The binder, a nanobody, covers a patch of bacterial aspartate racemase made mostly of loops, with parts of neighbouring helices and strands. The surface mixes prolines and other nonpolar side chains with charged groups and exposed backbone.

Target sequence: MAEAAAPKRRPLVGIIGGMGPEATVDLMRRIILATPARDDADHIHVLADNNPAVPSRIKALIEKTGPSPLPELVRMAKGLASSGATMLAMPCNTAHYYAGDIAAAVTIPLLDMIVLTADRVAKMVPPKATIGMLASTAAIDIGLYERALRGHGLEINTPDRQGDVMAIIRAVKAGDTGTAQREDLSDIADELMQAGADIVLVACTELSILTDSITKTVPVVDALTVLAEEIVARTRA

Starting nanobody: QLQLVESGGGLVQAGGSMRLSCAASRNVILIYMGWHRQAPGKQRELVAKIINDKANYADSVKGRFTISRDNTKNTVYLQMNSLKVEDTAVYYCAAFTSDEQQFYWGQGTQVTVSS

The predicted pose of the binder on its target:
């Protein structure tokens, strides 16, 4: 039987996950919620590699004390592709530092959450809008969204309370998504708006778990929602 | 779909005053309302915005323009005092709705300041 050039496959989304594991589950739930479906067969076929053992992006990129996560990310991408994935998604903003190298290692597309989100924000907002960033310090420091958003002529603000944003992220990684974290995030989002932001971008997948706590009080775009919606659009087109 | 209707534009002499209004077509919670303007040959720019009853202004209009809203009518106002020729532009209303999570724009109203 021929294995190369097989008949075109139905869309199968490979998730390069585990960074963190709850955010990976959250992406899968958002894909389900974004899918117009009446029965199980209308839903999108997903394979998730929910791998919490991927080396720390922070230790590799910021502290420069840990091994690169890239070899493991490439192995996961290749494994998903060989298992039949027709596209890849990665629910971790900081890991997109490696997106070019991951995409080069496979023949199927990697949906770049950074690019997709920046494109969506640029279409939504007024010209020269100021984007208030809710992101990990690592993502801010390596400039992923800064480069993408400034490429659209947009301005970036970060919170004075960035240390408290990191505390919320750590709490979510430890399983605490409760009222105290949600109230702190809402307060920080309000402070970004008071400092001149036109919209808040939630650009950390752990923070995405809490986005519903701020959507009624500030304009917000959540990168994980953008990714989920783009997955649905591309698989059902 | 939300429609925003601007009114109050027109011709005014430099040093004069004018008030713009923008009304939303339906009763919905608006968490951002603002005014932007576009002069000929230039990009649209922020003039003033109001979010949760807190106002922000572009530097070029601080002290001369005041944004306010009437929450009972879903209407935002722009009071423009001490007008300058460089304030001549099409003024657009913008709003962001909590239920649709989307920016909406008005059709614009012309403000012309003559010397």
């Amino acid at each position: 039987m021929a294995e190369a050039a097989a008949p075109k496959r139905r869309p199968l989304v490979g998730i390069i996950g585990g960074m963190g594991p709850e955010a990976t589950v959250d992406l899968m739930r958002r894909i389900i919620l974004a899918t117009p479906a009446r029965d199980d067969a209308d839903h999108i076929h997903v394979l998730a590699d929910n791998n919490p053992a991927v080396p720390s992006r922070i230790k590799a990129l910021i502290e420069k004390t840990g091994p690169s996560p890239l070899p493991e990310l490439v192995r996961m991408a290749k494994g998903l592709a060989s298992s039949g994935a027709t596209m890849l998604a990665m629910p971790c903003n900081t890991a997109h530092y490696y997106a070019g190298d991951i995409a080069a290692a496979v023949t199927i597309p990697l949906l770049d959450m950074i690019v997709l989100t920046a494109d969506r924000v640029a279409k939504m907002v007024p010209p020269k809008a100021t984007i208030g960033m809710l992101a990990s310090t690592a993502a801010i420091d390596i400039g992923l969204y800064e480069r993408a958003l400034r490429g659209h002529g947009l301005e970036i603000n970060t919170p004075d309370r960035q240390g408290d944003v990191m505390a919320i992220i750590r709490a979510v990684k430890a399983g605490d998504t409760g009222t105290a974290q949600r109230e702190d995030l809402s307060d920080i989002a309000d402070e970004l708006m008071q400092a001149g932001a036109d919209i808040v971008l939630v650009a950390c997948t752990e923070l995405s778990i809490l986005t519903d706590s701020i959507t009624k009080t500030v304009p917000v775009v959540d990168a994980l929602t953008v990714l989920a919606e783009e997955i649905v659009a591309r698989t059902r087109a | 779909q939300l429609q925003l209707v601007e009114s109050g534009g027109g011709l005014v002499q430099a040093g004069g005053s004018m008030r713009l209004s923008c009304a939303a077509s339906r009763n919905v919670i608006l968490i951002y309302m603002g005014w932007h303007r576009q002069a000929p040959g230039k990009q649209r720019e922020l003039v003033a915005k109001i979010i949760n009853d807190k106002a922000n202004y572009a530097d070029s209009v601080k002290g001369r323009f005041t944004i306010s809203r009437d929450n009972t009518k879903n209407t935002v106002y722009l009071q423009m005092n001490s007008l300058k020729v460089e304030d001549t532009a099409v003024y657009y209303c913008a709003a962001f709705t909590s239920d649709e999570q989307q920016f909406y724009w008005g059709q614009g109203t012309q403000v012309t300041v003559s010397s």

Residues are numbered sequentially along each chain, without an antibody numbering scheme. At the start, binder I31, Y32 and F96 gather around target P219, binder Y32 and K49 bond to target D198, and framework H36 and W105 rest on target P126. All structures and outcomes here are model predictions, untested by experiment. Each mutant is compared with its parent, the best design so far.

## Mutant 1: S98L+Q101R

Both swaps lie in CDR3, where S98 grazes target T215 and K216, and Q101 hydrogen-bonds to the T215 backbone. Carrying S98L+Q101R, the binder is about unchanged in predicted binding, so the parent stays.

L98 rests against target K216, and R101 touches T215 without the hydrogen bond. Binder Y32 also loses its bond to target D198. These changes may be minor, or may cancel.

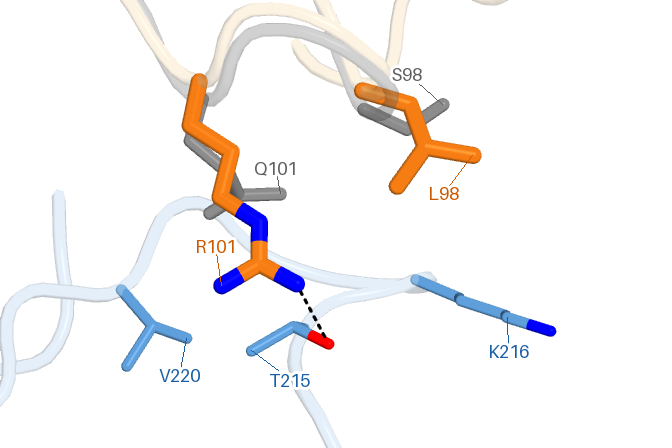
S98L+Q101R beside target T215, K216 and V220, with old side chains gray, new ones orange and target residues blue. In every panel, a dashed line is a polar contact in that particular model; the text goes by what most predictions agree on, which may be fewer bonds.

## Mutant 2: F103V

F103, in CDR3, lies against target I199. As a variant of the parent, F103V is predicted to be a far weaker binder, and it is dropped.

No reliable bound arrangement emerges. Valine is hydrophobic too, but probably too short to stand in for the ring.

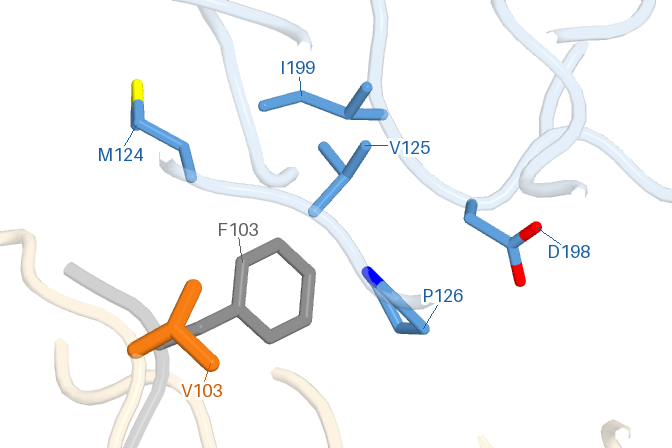
F103V laid onto the parent's pose, near target V125, P126 and I199.

## Mutant 3: Q101R

This swap alone replaces the CDR3 glutamine that bonds to the backbone of target T215. Introducing Q101R is expected to leave binding about the same, and the parent stays.

Arginine keeps the contact with T215 but gives up the hydrogen bond, which suggests that this bond contributes little.

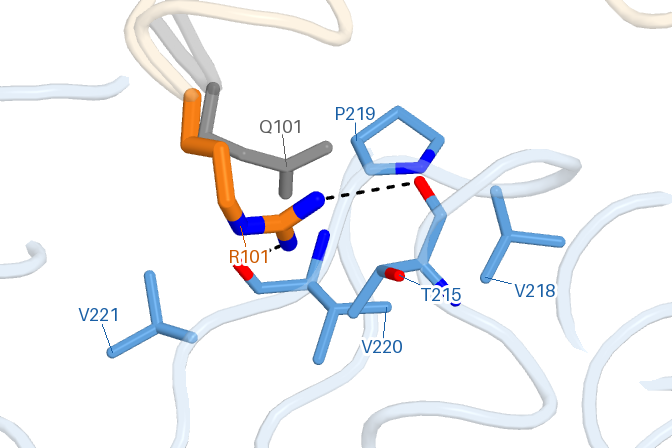
Q101R near target T215, P219 and V220.

## Mutant 4: K54Q

K54, in CDR2, leans on Q194 in a target helix. In the K54Q variant, modelled binding is weaker than in the parent, so lysine stays.

Q54 keeps the contact and adds a hydrogen bond to Q194, while binder Y32 loses its bond to target D198. Mutant 1 loses that same bond at no net cost, so the contacts do not clearly explain the decline.

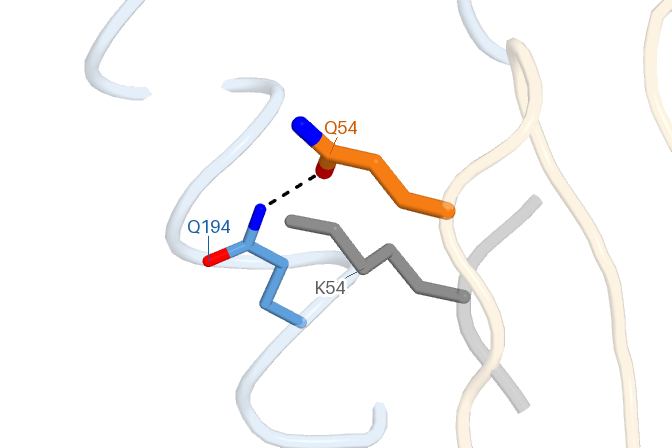
K54Q beside target Q194.

## Mutant 5: S98P

S98, in CDR3, only brushes target T215 and K216. Introducing S98P into the binder increases its predicted affinity, and this mutant becomes the parent.

Proline touches the same residues just as lightly, and binder Q101 loses its hydrogen bond to T215. With no new contact to account for the gain, a plausible cause is loop shape: proline restricts the backbone and may hold CDR3 nearer its bound conformation.

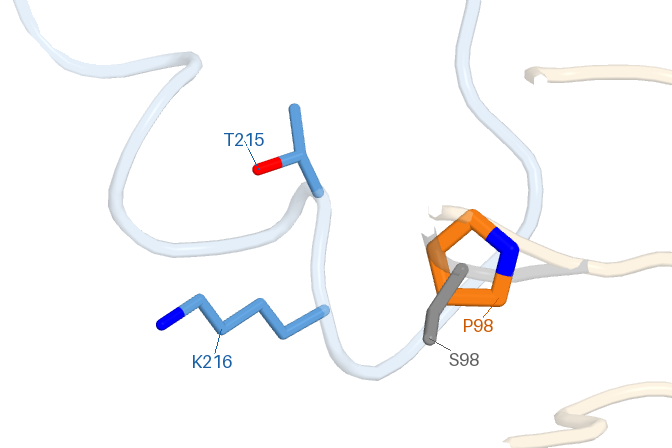
S98P beside target T215 and K216.

## Mutant 6: T97S+Q101R

In the parent's CDR3, T97 has no lasting contact with the target, and Q101 now just skims target M124, T215 and V220. Carrying T97S+Q101R, the binder is improved in predicted binding, and both swaps join S98P in the new parent.

S97 also stays off the target, while R101 forms a salt bridge with E229 on a target helix. Framework H36 loses contact with target P126. The charge pair is a tempting explanation, but Q101R is neutral in the starting design and T97S is not tested alone, so neither swap can take sole credit.

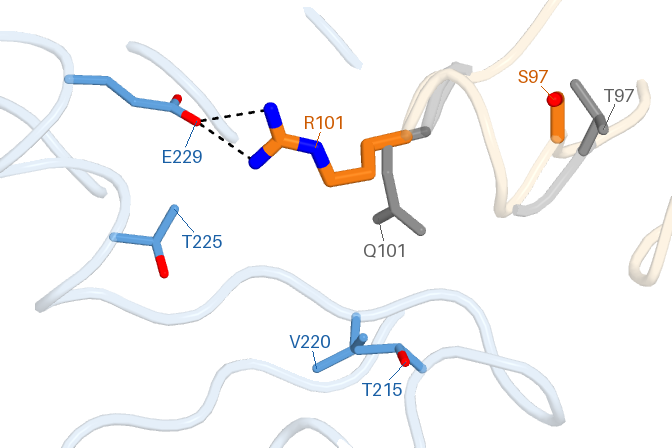
T97S+Q101R with target T215, V220, T225 and E229.

## Mutant 7: P98L

P98 sits in light contact with target T215 and K216. As a variant of the parent, P98L is computed to be a much weaker binder, and proline is kept.

L98 makes fuller contact with K216, and framework Q43 gains a contact with target K128. Since leucine is tolerated in place of serine in mutant 1, the penalty probably reflects the loss of proline's backbone restraint.

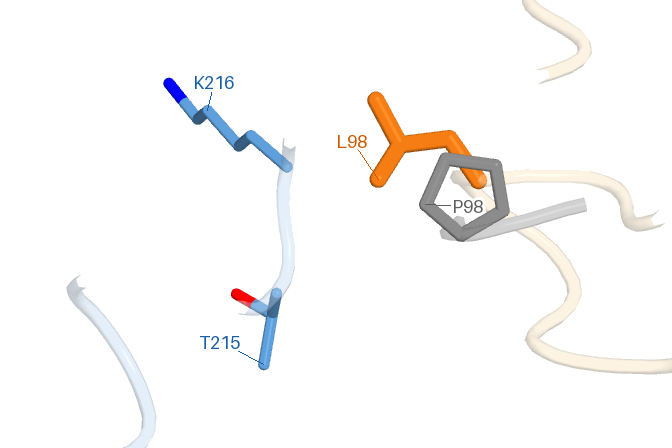
P98L next to target T215 and K216.

## Mutant 8: F103V

In the current parent, F103 nestles against target V125, I199 and P219, all nonpolar. Introducing F103V is predicted to lower binding sharply, and the swap is set aside.

As in mutant 2, the binder cannot be placed with confidence. A small branched side chain presumably cannot span this patch.

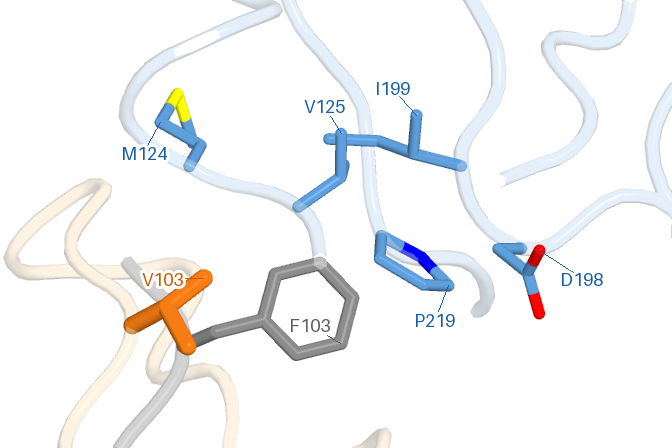
F103V with target V125, I199 and P219.

## Mutant 9: F103M

Here a flexible methionine replaces the ring lying on target V125, I199 and P219. In the F103M variant, predicted binding is far weaker than in the parent, which is retained.

M103 merely grazes target M124. Binder Y32 lets go of target D198, and binder N56 loses a hydrogen bond to the backbone of target Q194. Hydrophobic length seems a poor substitute for a flat, rigid ring.

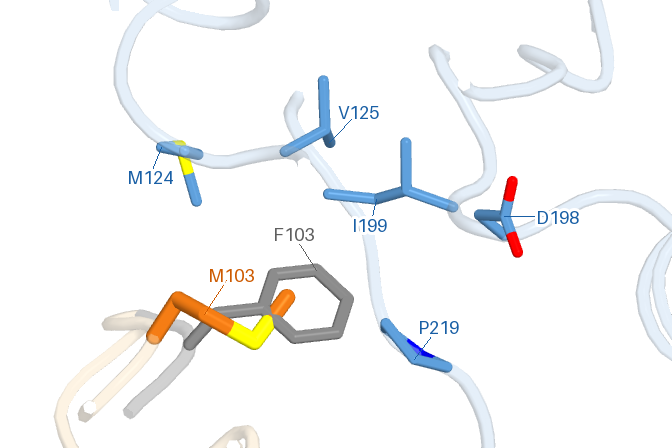
F103M with target M124, D198, I199 and P219.

## Mutant 10: F103S

This swap puts a small polar residue where F103 meets target V125, I199 and P219. Introducing F103S into the binder greatly decreases its computed affinity, and it is not kept.

The model finds no dependable pose. Serine offers neither bulk nor much nonpolar surface, so it likely leaves the patch uncovered.

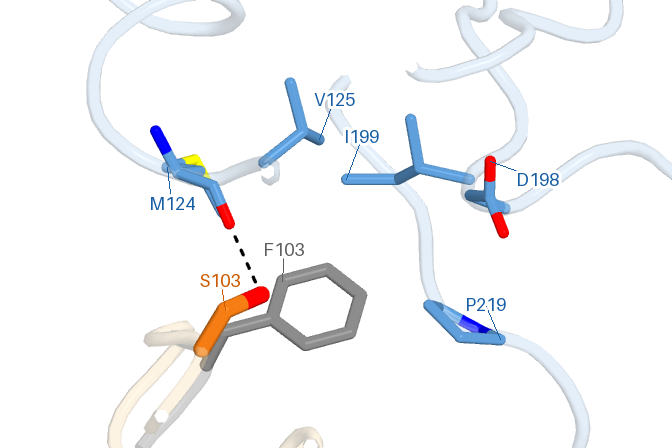
F103S near target V125, I199 and P219.

## Mutant 11: F103I

Isoleucine, branched and strongly hydrophobic, replaces the ring on the same target patch. Carrying F103I, the binder is severely impaired in modelled binding, so the parent stays.

I103 hardly reaches target M124 and I199. Binder Y32 loses its contacts with target D198, while framework R44 comes to touch target P126. This suggests that shape matters here as well as hydrophobicity.

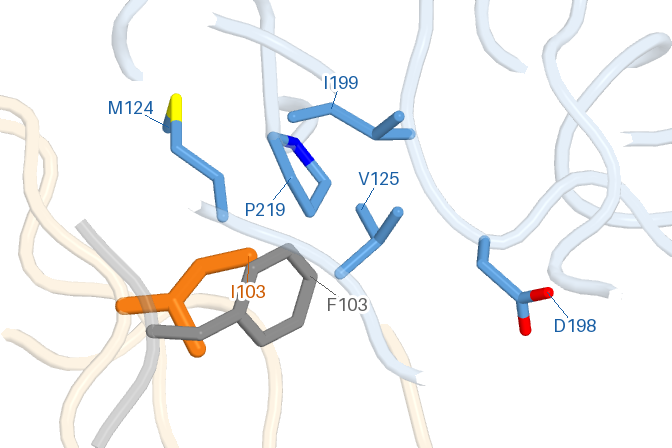
F103I with target M124, D198 and I199.

## Mutant 12: F103W

Tryptophan brings a larger aromatic group to the site where F103 touches target V125, I199 and P219. As a variant of the parent, F103W is expected to be a far weaker binder, and phenylalanine remains.

W103 lies on target M124 and P219, giving up V125 and I199, and binder Y32 again parts from target D198. The bigger ring apparently cannot settle where phenylalanine does.

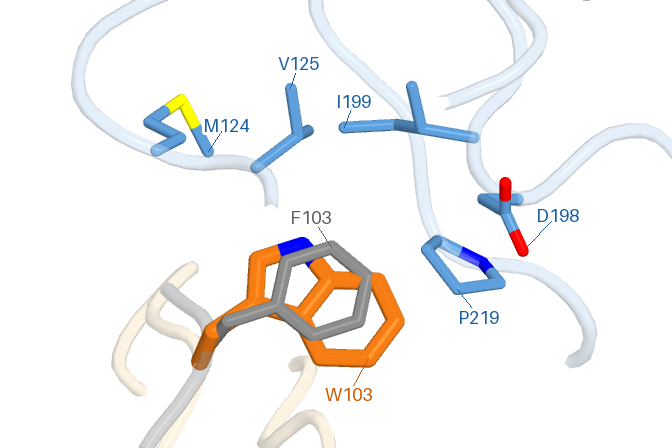
F103W with target M124, V125, I199 and P219.

## Mutant 13: K49V

K49, in CDR2, forms a salt bridge with target D198 and hydrogen-bonds to the backbone of G196 and A197. Introducing K49V is predicted to lower binding steeply, and lysine is retained.

V49 makes no persistent contact with the target. Lysine's long, positively charged side chain suits a loop offering a carboxylate and backbone carbonyls, and losing that match is the likely cost.

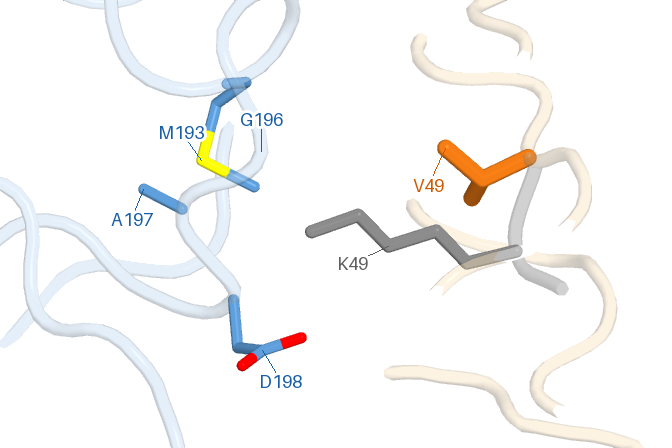
K49V beside target G196, A197 and D198.

## Mutant 14: Y32V

Y32, in CDR1, hydrogen-bonds to target D198 and lies against both D198 and P219. In the Y32V variant, predicted binding is stronger than in the parent, and this mutant takes its place.

V32 contacts target M193 and P219. CDR2 engages target Q194 differently: binder I51 now touches it and bonds to it through its own backbone, while binder N56 trades a bond with the Q194 backbone for one with the side chain. Binder I31 loses contact with target K216, and binder K49 loses its bond to G196. The compact valine may suit its nonpolar neighbours and let CDR2 seat better.

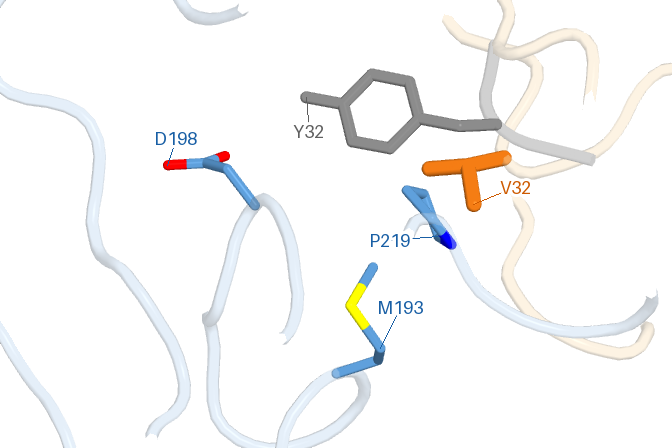
Y32V with target M193, D198 and P219.

## Mutant 15: I31L

I31, in CDR1, rests on the target loop at T217 and V218. Introducing I31L into the binder greatly decreases its predicted affinity, so isoleucine stays.

There is no trustworthy pose from which to read new contacts. Leucine has the same size but branches farther from the backbone, so the fit may depend on isoleucine's particular shape.

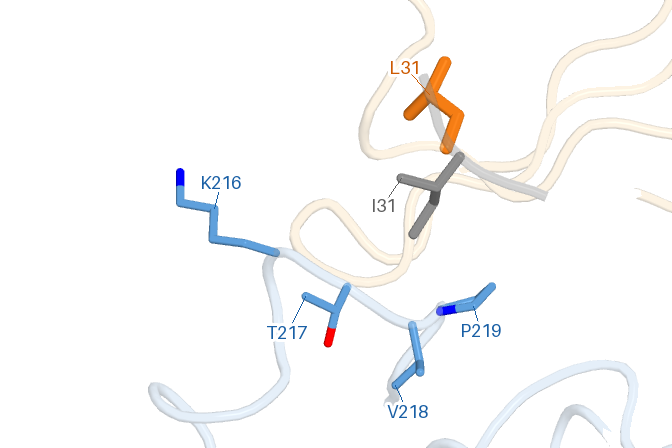
I31L laid onto the parent's pose, beside target K216, T217, V218 and P219.

## The best design and its lessons

The best design overall is mutant 14, which carries Y32V+T97S+S98P+Q101R. It is predicted to bind far better than the start, with a confidently modelled interface.

Final sequence: QLQLVESGGGLVQAGGSMRLSCAASRNVILIVMGWHRQAPGKQRELVAKIINDKANYADSVKGRFTISRDNTKNTVYLQMNSLKVEDTAVYYCAAFSPDERQFYWGQGTQVTVSS

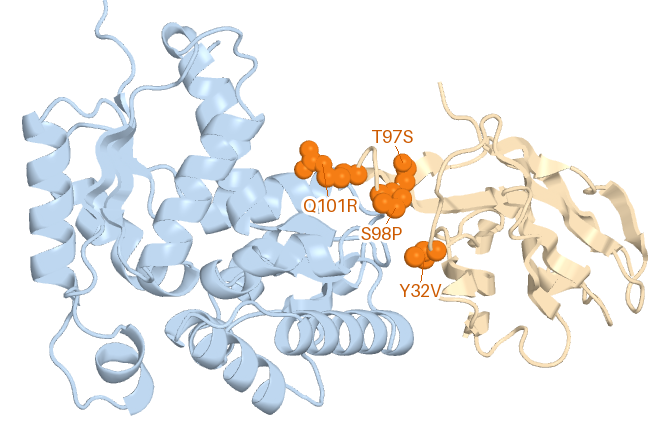
The final complex, with the target pale blue, the binder pale orange and the side chains that differ from the start as orange spheres.

The predictions favor closely fitted nonpolar side chains around target T217 to P219: isoleucine at binder position 31, valine over tyrosine at 32, and phenylalanine at 103. Binder F96 on target P219 and W105 on target P126 add contacts whose importance is untested.

Around this core, they favor lysine at binder position 49 to pair with target D198, and lysine over glutamine at 54, beside target Q194. In CDR3 they prefer proline at 98, with S97 and R101 taken together. In the final model, binder D99 pairs with target K216, and R101 with target E229, although the like charge of target R120 is close.

The swaps to avoid are those that remove the lysine at 49 or the proline at 98, or reshape positions 31 and 103, where even conservative replacements are predicted to weaken binding greatly.